The starting design was an 89-residue minibinder that laid two helices across the strands and adjoining loops of its target, small ribosomal subunit protein uS10 from Candidatus Nardonella dryophthoridicola. All structures and effects on binding described here were computed by a prediction model, not measured.

Target sequence: MYKKLNIIKIKVKSFDIKLINFVMKEIIKVCEKSNATISGPIPLPNKRKKFIVLTSPHVNKDAREQFEFCIHNRLFYIKKYSNKLIDLLLRLNISSGIKIKIDII

Starting binder sequence: NRKEEKKELKEILKEIKEILQKLIQEIIKVFQRLIREIDEEEHDHGHGHGHEHEEMKRRLRRLLRPILPYFAFAIDIIEDEIEELEEEQ

A model of the two together, with the target as the first chain:
């Protein structure tokens, strides 16, 4: 099996758009510090989740509260990276509510 | 042996997903029951505590509201891990 070692694929997920924008900025900063080439962010399809909570014993549309959440997805490719980049990526301060998946291609 | 381990992991992840889905539904049911009990107490006596009953219902909703997105996110993460295991086959 032959492997290309110069490309890193990063997927970022969050239900909070402010958190995902913050992580995008941090990834860009890390790439600039390590002189790596970044492609993205590429917006991937959002996922929607719904929960319905009744606010009254009598069921009708006015007495229901619907919670809808959108899970945002972004994709980055990083080219011409070094071990410095990998170290910096591993040190990112990630709050709860953010999922980052890193694959080396 | 690794294929068998991945198959077992996928089954475990599906079970966890089902448990989380059931758990959040049970949590929602408990909140609905508590709200119903508050409404029934107010209706039975009709004394001037309506403001306190509405505030209690508001506090219950505020407790539930921040929990739901984390369940949705956890379920989504599990679904992604299951999908990845299926693609590696």
């Amino acid at each position: 099996m032959y492997k290309k070692l110069n490309i890193i694929k990063i997927k970022v997920k969050s239900f909070d758009i402010k958190l995902i924008n913050f992580v995008m900025k941090e990834i860009i900063k890390v790439c600039e510090k390590s002189n790596a080439t970044i492609s993205g962010p590429i917006p991937l399809p959002n996922k929607r989740k719904k929960f319905i909570v009744l606010t009254s014993p009598h069921v009708n549309k006015d007495a229901r509260e619907q919670f809808e959440f959108c899970i945002h997805n972004r994709l980055f490719y990083i080219k011409k990276y070094s071990n410095k980049l990998i170290d910096l990526l591993l040190r990112l301060n990630i709050s709860s509510g953010i999922k980052i998946k890193i694959d080396i291609i | 042996n690794r294929k068998e381990e991945k198959k077992e992991l996928k089954e475990i992840l599906k079970e966890i997903k089902e448990i989380l889905q059931k758990l959040i539904q049970e949590i929602i049911k408990v909140f609905q029951r508590l709200i119903r009990e508050i409404d029934e107490e107010e209706h039975d006596h009709g004394h001037g505590h309506g403001h306190e009953h509405e505030e209690m219902k508001r506090r219950l909703r505020r407790l539930l509201r921040p929990i739901l997105p984390y369940f949705a996110f956890a379920i989504d993460i599990i679904e992604d891990e299951i999908e990845e295991l299926e693609e590696e086959q």

The binder's I24, I28, L64 and L68 covered a hydrophobic patch formed by target F51, V53, F67 and F69. Binder P69, Y70 and F73 gathered around target F15, with F73 also lying against target K13, S14, I71 and G97 to K99. Further along the second helix, binder D76, E79, D80, E81 and E84 formed salt bridges with target lysines. Each round mutated the running best, which changed only when a variant improved on it.

In round 1, the I24A, I28L, L68V variant was predicted to bind less tightly than the running best. The original residues had covered target F51, V53, F67 and F69. Shortening two of them may have left this patch underfilled, although the model gave no reliable pose to confirm it.

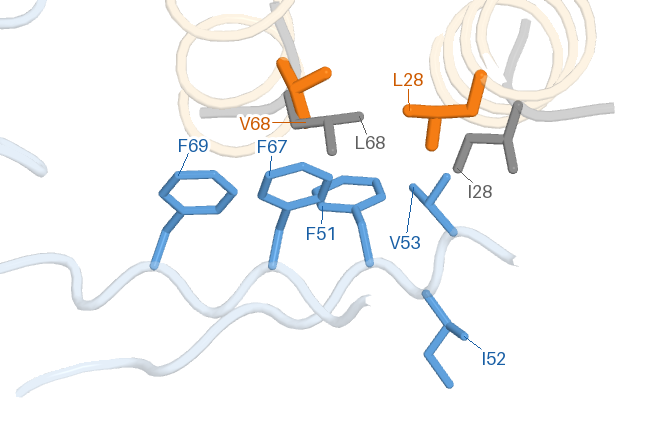
L68V and I28L near target F51, V53, F67 and F69, with old side chains in gray, new ones in orange and target residues in blue. Only one of the repeated predictions is pictured each time, with dashes for its possible hydrogen bonds; the discussion ignores those that don't recur across predictions.

In round 2, introducing D39E, L68E and E84H decreased the predicted affinity. Binder D39 had touched target P57, and E84 had paired with target K101. The new pose was uncertain, but placing a carboxylate at position 68, among the target's phenylalanines, was a plausible cost.

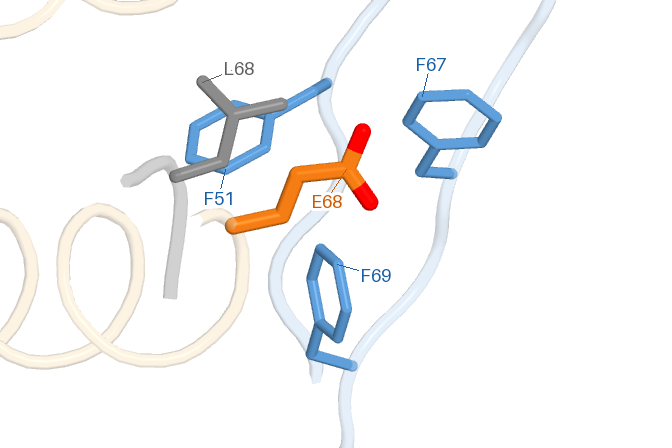
L68E beside target F51, F67 and F69.

In round 3, with F73Y and E79D, the binder was expected to bind less avidly. Tyrosine added a hydroxyl to a closely surrounded ring, while aspartate shortened the reach toward target K49. Without a dependable pose, neither could be singled out.

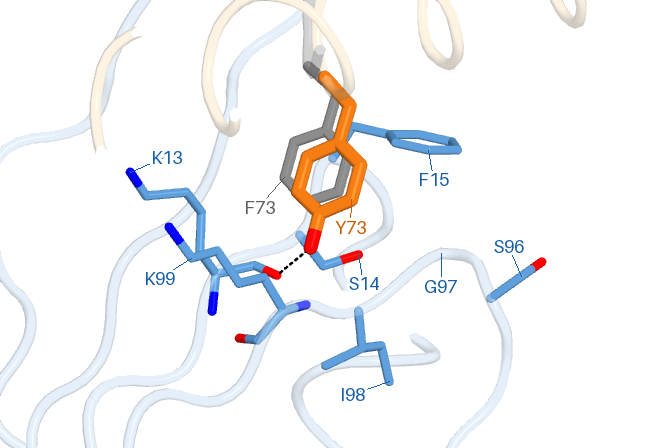
F73Y among target K13, F15, G97 and K99.

For F73Y and E79W in round 4, the model expected binding to fall. Tryptophan removed the charge that had paired with target K49, and the placement was again unresolved. The tyrosine shared with the previous round suggested a common cause without proving one.

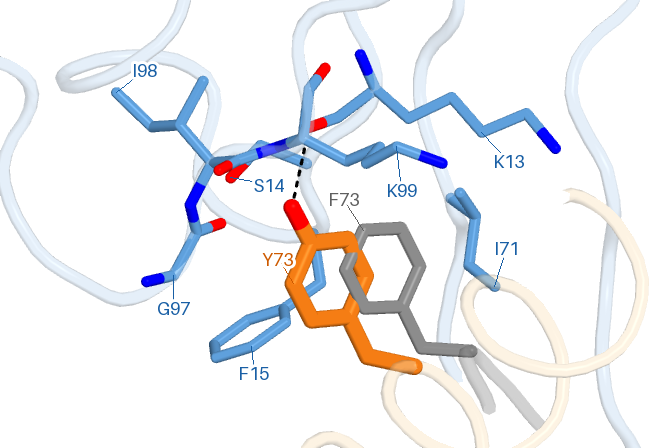
F73Y with target K13, F15, I71 and I98.

Round 5 combined L64F, D76N and E84Q, giving a binder predicted to be looser than the running best. The mutations enlarged a side chain resting on target V53 and neutralized partners of target K13, K47 and K101. No trustworthy pose emerged to distinguish crowding from lost charge.

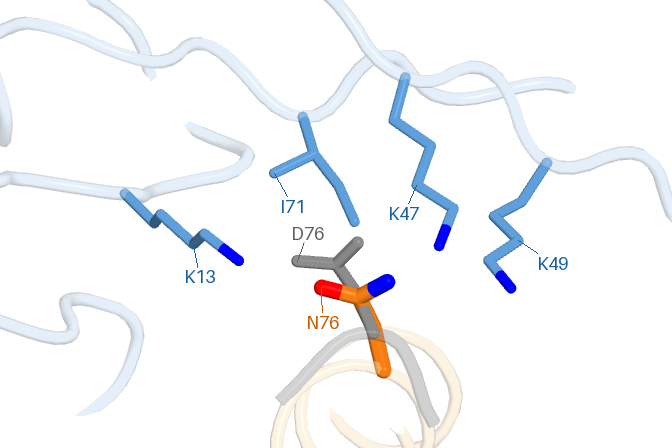
D76N near target K13, K47, K49 and I71.

In round 6, the R61W, R65Q variant was predicted to bind about as well as the running best, and was not kept. Binder position 61 exchanged target T55 for contacts with target V53, E65 and F67. Binder Q65 still touched target F67 but lost the salt bridge to target E65, so added packing may have offset lost charge pairing.

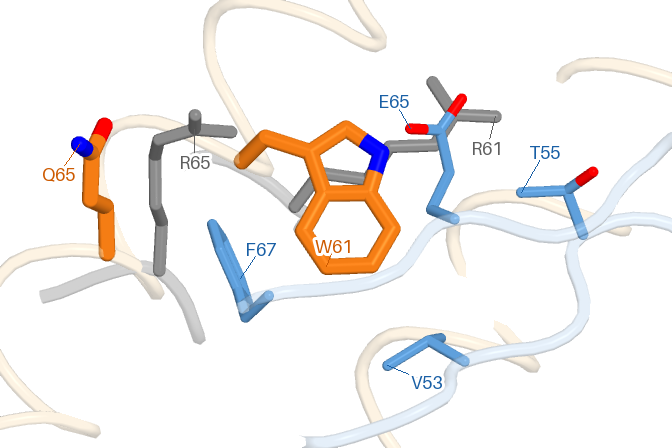
R61W and R65Q beside target V53, T55, E65 and F67.

In round 7, introducing I28L and D76S increased the predicted affinity, and both were carried forward. Binder L28 stayed on target V53. Binder S76 replaced the salt bridges to target K13 and K47 with a hydrogen bond to K13, while still touching target I71. Binder A72 also reached target F69, although binder R65 lost its salt bridge. The small serine may have let the helix settle better, but its effect was not separated from the leucine's.

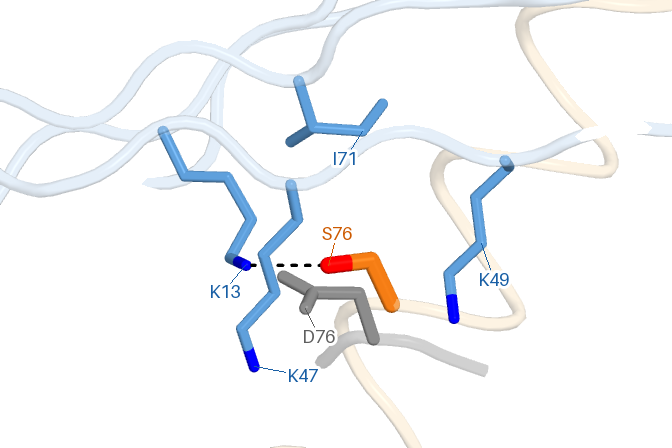
D76S near target K13, K47, K49 and I71.

In round 8, with L28N and K29Q, the binder was expected to bind less avidly, and its pose became uncertain. Binder K29 had no persistent target contact, which made the polar asparagine facing target V53 the likelier cause.

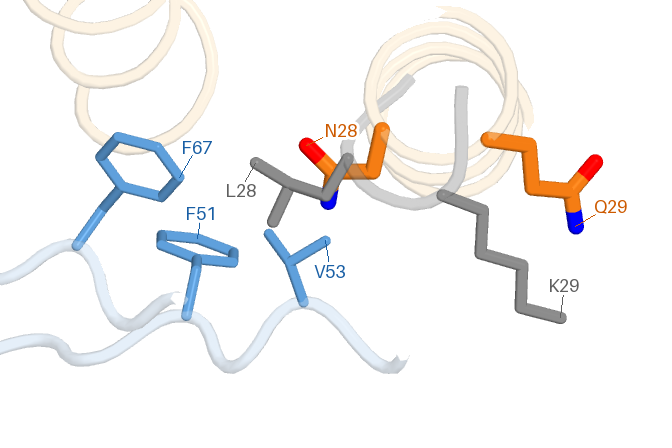
L28N and K29Q with target F51, V53 and F67.

For Q32H and F73Y in round 9, the model expected binding to fall sharply. Binder Q32 had only grazed target V53, whereas F73 was deeply engaged. No pose could be trusted, but suspicion again fell on the added hydroxyl.

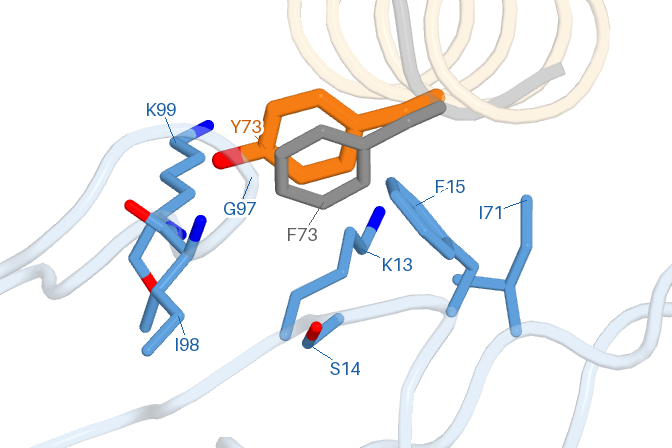
F73Y surrounded by target K13, S14, F15 and I71.

Round 10 paired Y70Q with I75L and gave a binder predicted to be looser than the running best. Binder Y70 had rested on target F15 and hydrogen-bonded to target S96, while I75 merely brushed target K49. The model could not place the variant reliably, leaving the cause open.

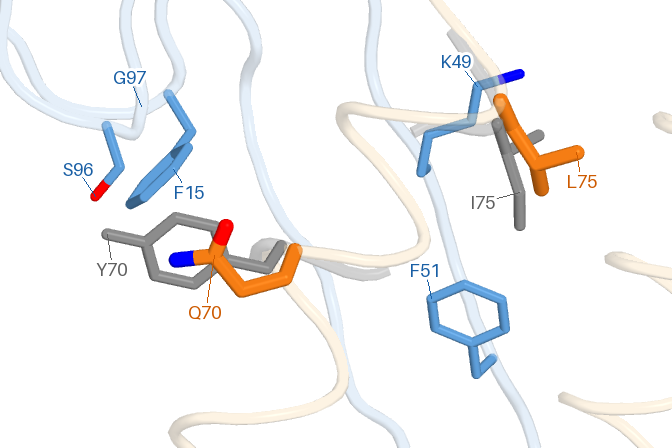
Y70Q and I75L near target F15, K49 and S96.

In round 11, the K29R, Y70V variant was predicted to bind about as well as the running best, and was set aside. Binder R29 made no lasting contact, and V70 lost target S96 and hardly reached target F15. Elsewhere, binder Q32 gained contacts with target V53 and L54, while binder S76 left target I71 and binder E79 lost its salt bridge. The aromatic ring at position 70 thus appeared dispensable in this context.

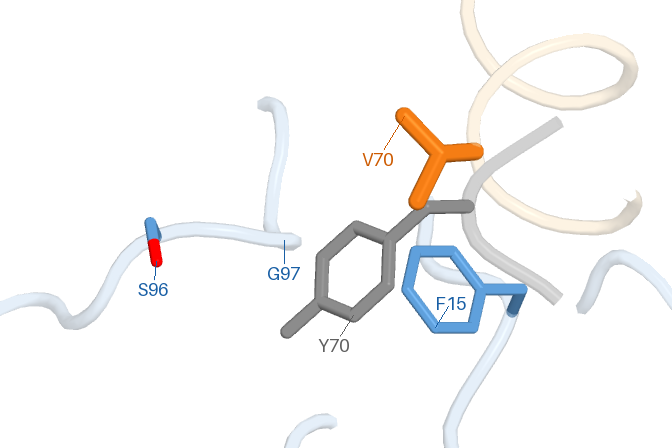
Y70V beside target F15, S96 and G97.

In round 12, introducing F73S and I75V greatly decreased the predicted affinity and left no credible pose. Binder I75 was peripheral, so the more probable cause was that serine could not fill the space between target K13, F15 and I71.

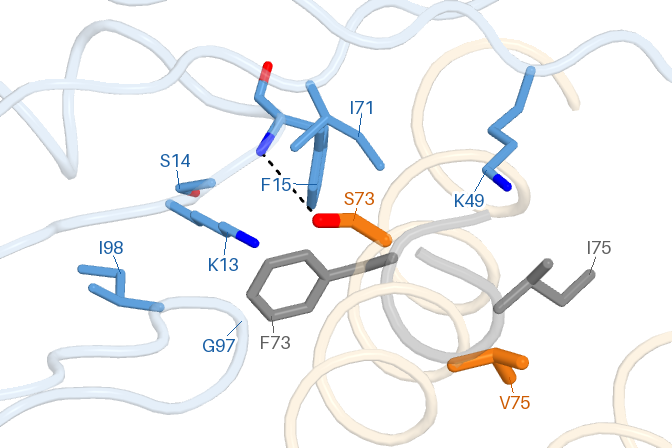
F73S and I75V with target K13, F15, K49 and I71.

In round 13, with R36H and P69L, the binder was expected to bind far more avidly, and this variant became the running best. Neither the old nor the new residue at position 36 held a steady contact. Binder L69 touched target F15 and F69, as the proline had, but offered a larger nonpolar side chain and restored a backbone amide to the helix, which may explain the gain. Binder R65 took over from A72 on target F69, and binder Q32 packed against target V53 and hydrogen-bonded to the backbone of target L54.

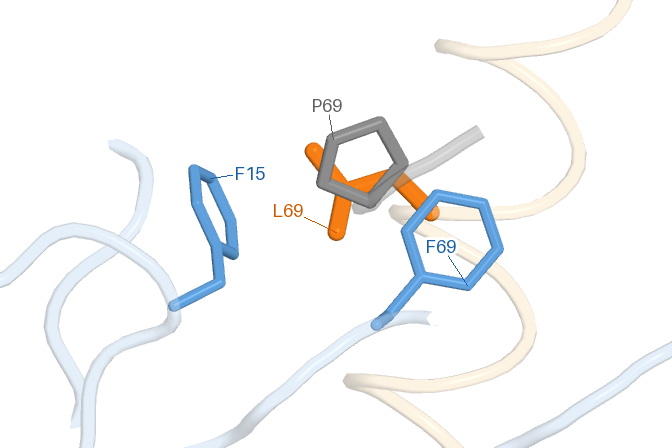
P69L against target F15 and F69.

For R61Y and L69M in round 14, the model expected binding to fall. Binder R61 had by then formed a salt bridge with target E65, which tyrosine traded for packing on target T55, E65 and F67. Binder M69 kept the leucine's partners and H36 reached target P57, but binder L28 lost target V53 and binder F31 lost target E65 and F67. The new ring may have displaced these neighbours, although tryptophan had been tolerated there in an earlier background.

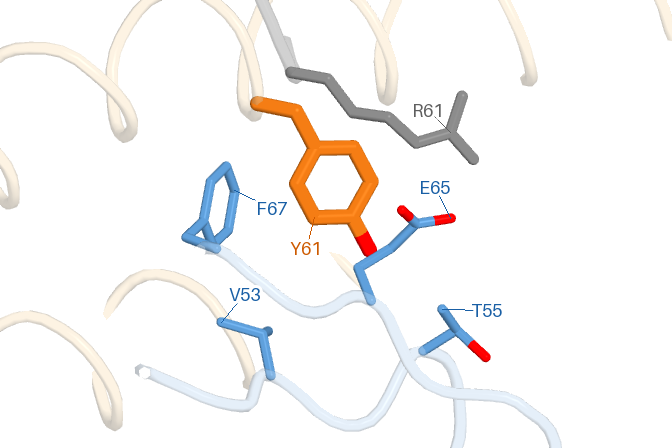
R61Y beside target V53, T55, E65 and F67.

Round 15 combined E79K and E81H, giving a binder predicted to be far looser than the running best. The glutamates had paired with target K47, K49 and K101. The pose was unresolved, but removing both acids and presenting a lysine to this basic surface probably replaced attraction with repulsion.

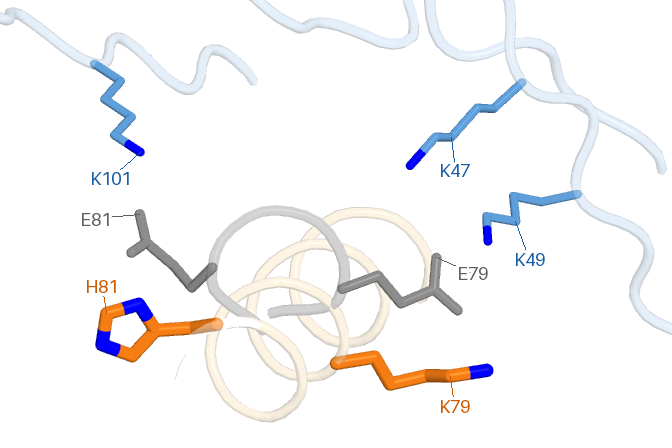
E79K and E81H near target K47, K49 and K101.

In round 16, the L28F, F73Y variant was predicted to bind far less tightly than the running best and had no dependable pose. Phenylalanine may have been too bulky against target V53, and tyrosine at position 73 once more accompanied a loss.

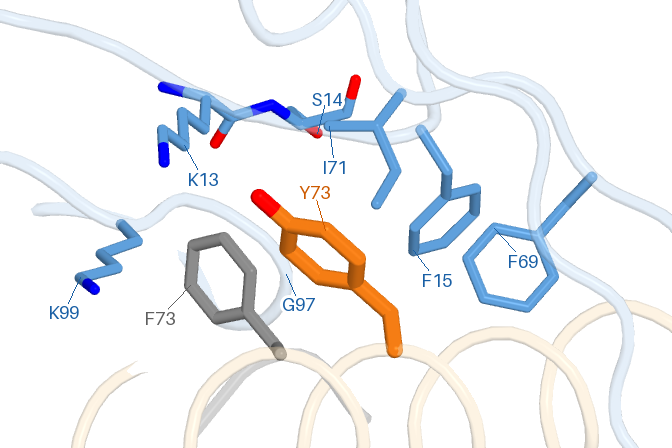
F73Y among target K13, F15, I71 and K99.

In round 17, introducing I24V, F31Y and I75D increased the predicted affinity, and all three were carried forward. Binder V24 remained on target F51. Binder Y31 kept the phenylalanine's packing on target E65 and F67, reached target V53 and added a hydrogen bond to E65. Binder D75 turned a marginal contact with target K49 into a salt bridge, and binder E84 no longer sat close to the like-charged target D103. Either new polar interaction could have contributed.

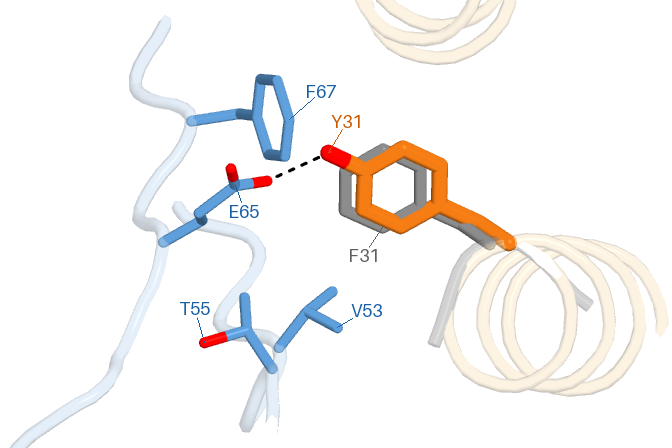
F31Y with target V53, T55, E65 and F67.

In round 18, with R61E and F73W, the binder was expected to bind far less avidly. Binder E61 put a negative charge beside target E65, where arginine had formed a salt bridge. Binder W73 retained the phenylalanine's partners, but binder S76 and I77 stopped packing on target K13, and binder E81 lost target K101. Repulsion and crowding by the larger ring were both plausible, and new contacts from binder Q32 and D80 did not compensate.

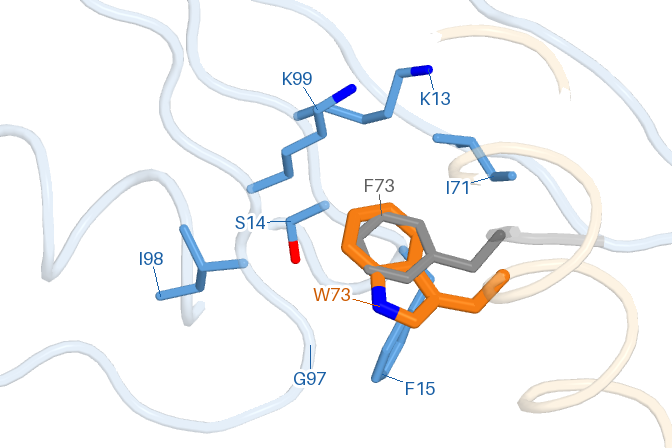
F73W among target K13, F15, I71 and K99.

The best design overall came from round 17 and carried I24V, I28L, F31Y, R36H, P69L, I75D and D76S. It had a confidently modelled interface and was predicted to bind far more tightly than the starting design.

Final binder sequence: NRKEEKKELKEILKEIKEILQKLVQEILKVYQRLIHEIDEEEHDHGHGHGHEHEEMKRRLRRLLRPILLYFAFADSIIEDEIEELEEEQ

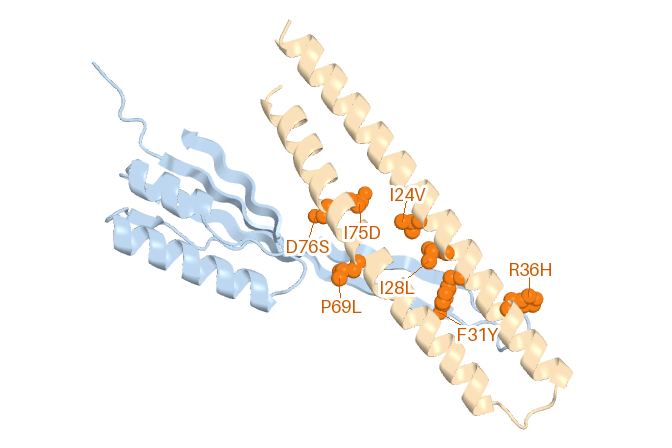
The final complex, with the target in pale blue, the binder in pale orange and side chains that differ from the start as orange spheres.

The predictions favored phenylalanine at binder position 73, beside target K13, F15 and I71. Every variant with tyrosine, serine or tryptophan there fared worse, although each carried another mutation. They also favored aliphatic side chains at binder positions 24, 28, 64, 68 and 69 over the target's hydrophobic patch, with leucine rather than proline at 69 accompanying the largest gain. Variants with polar residues at 28 or 68 fared poorly, whereas positions 29 and 70 seemed more tolerant.

Around this core, the favored design met target E65 with tyrosine at binder position 31 and arginine at 61, and the backbone of target L54 with glutamine at 32. It placed a small hydrogen-bonding serine at 76 and acids at 75, 79, 80, 81 and 84, facing target K11, K13, K49 and K101. The predictions argued against a positive charge opposite those lysines, an acid beside target E65, and changes to the size or polarity of the ring at binder position 73.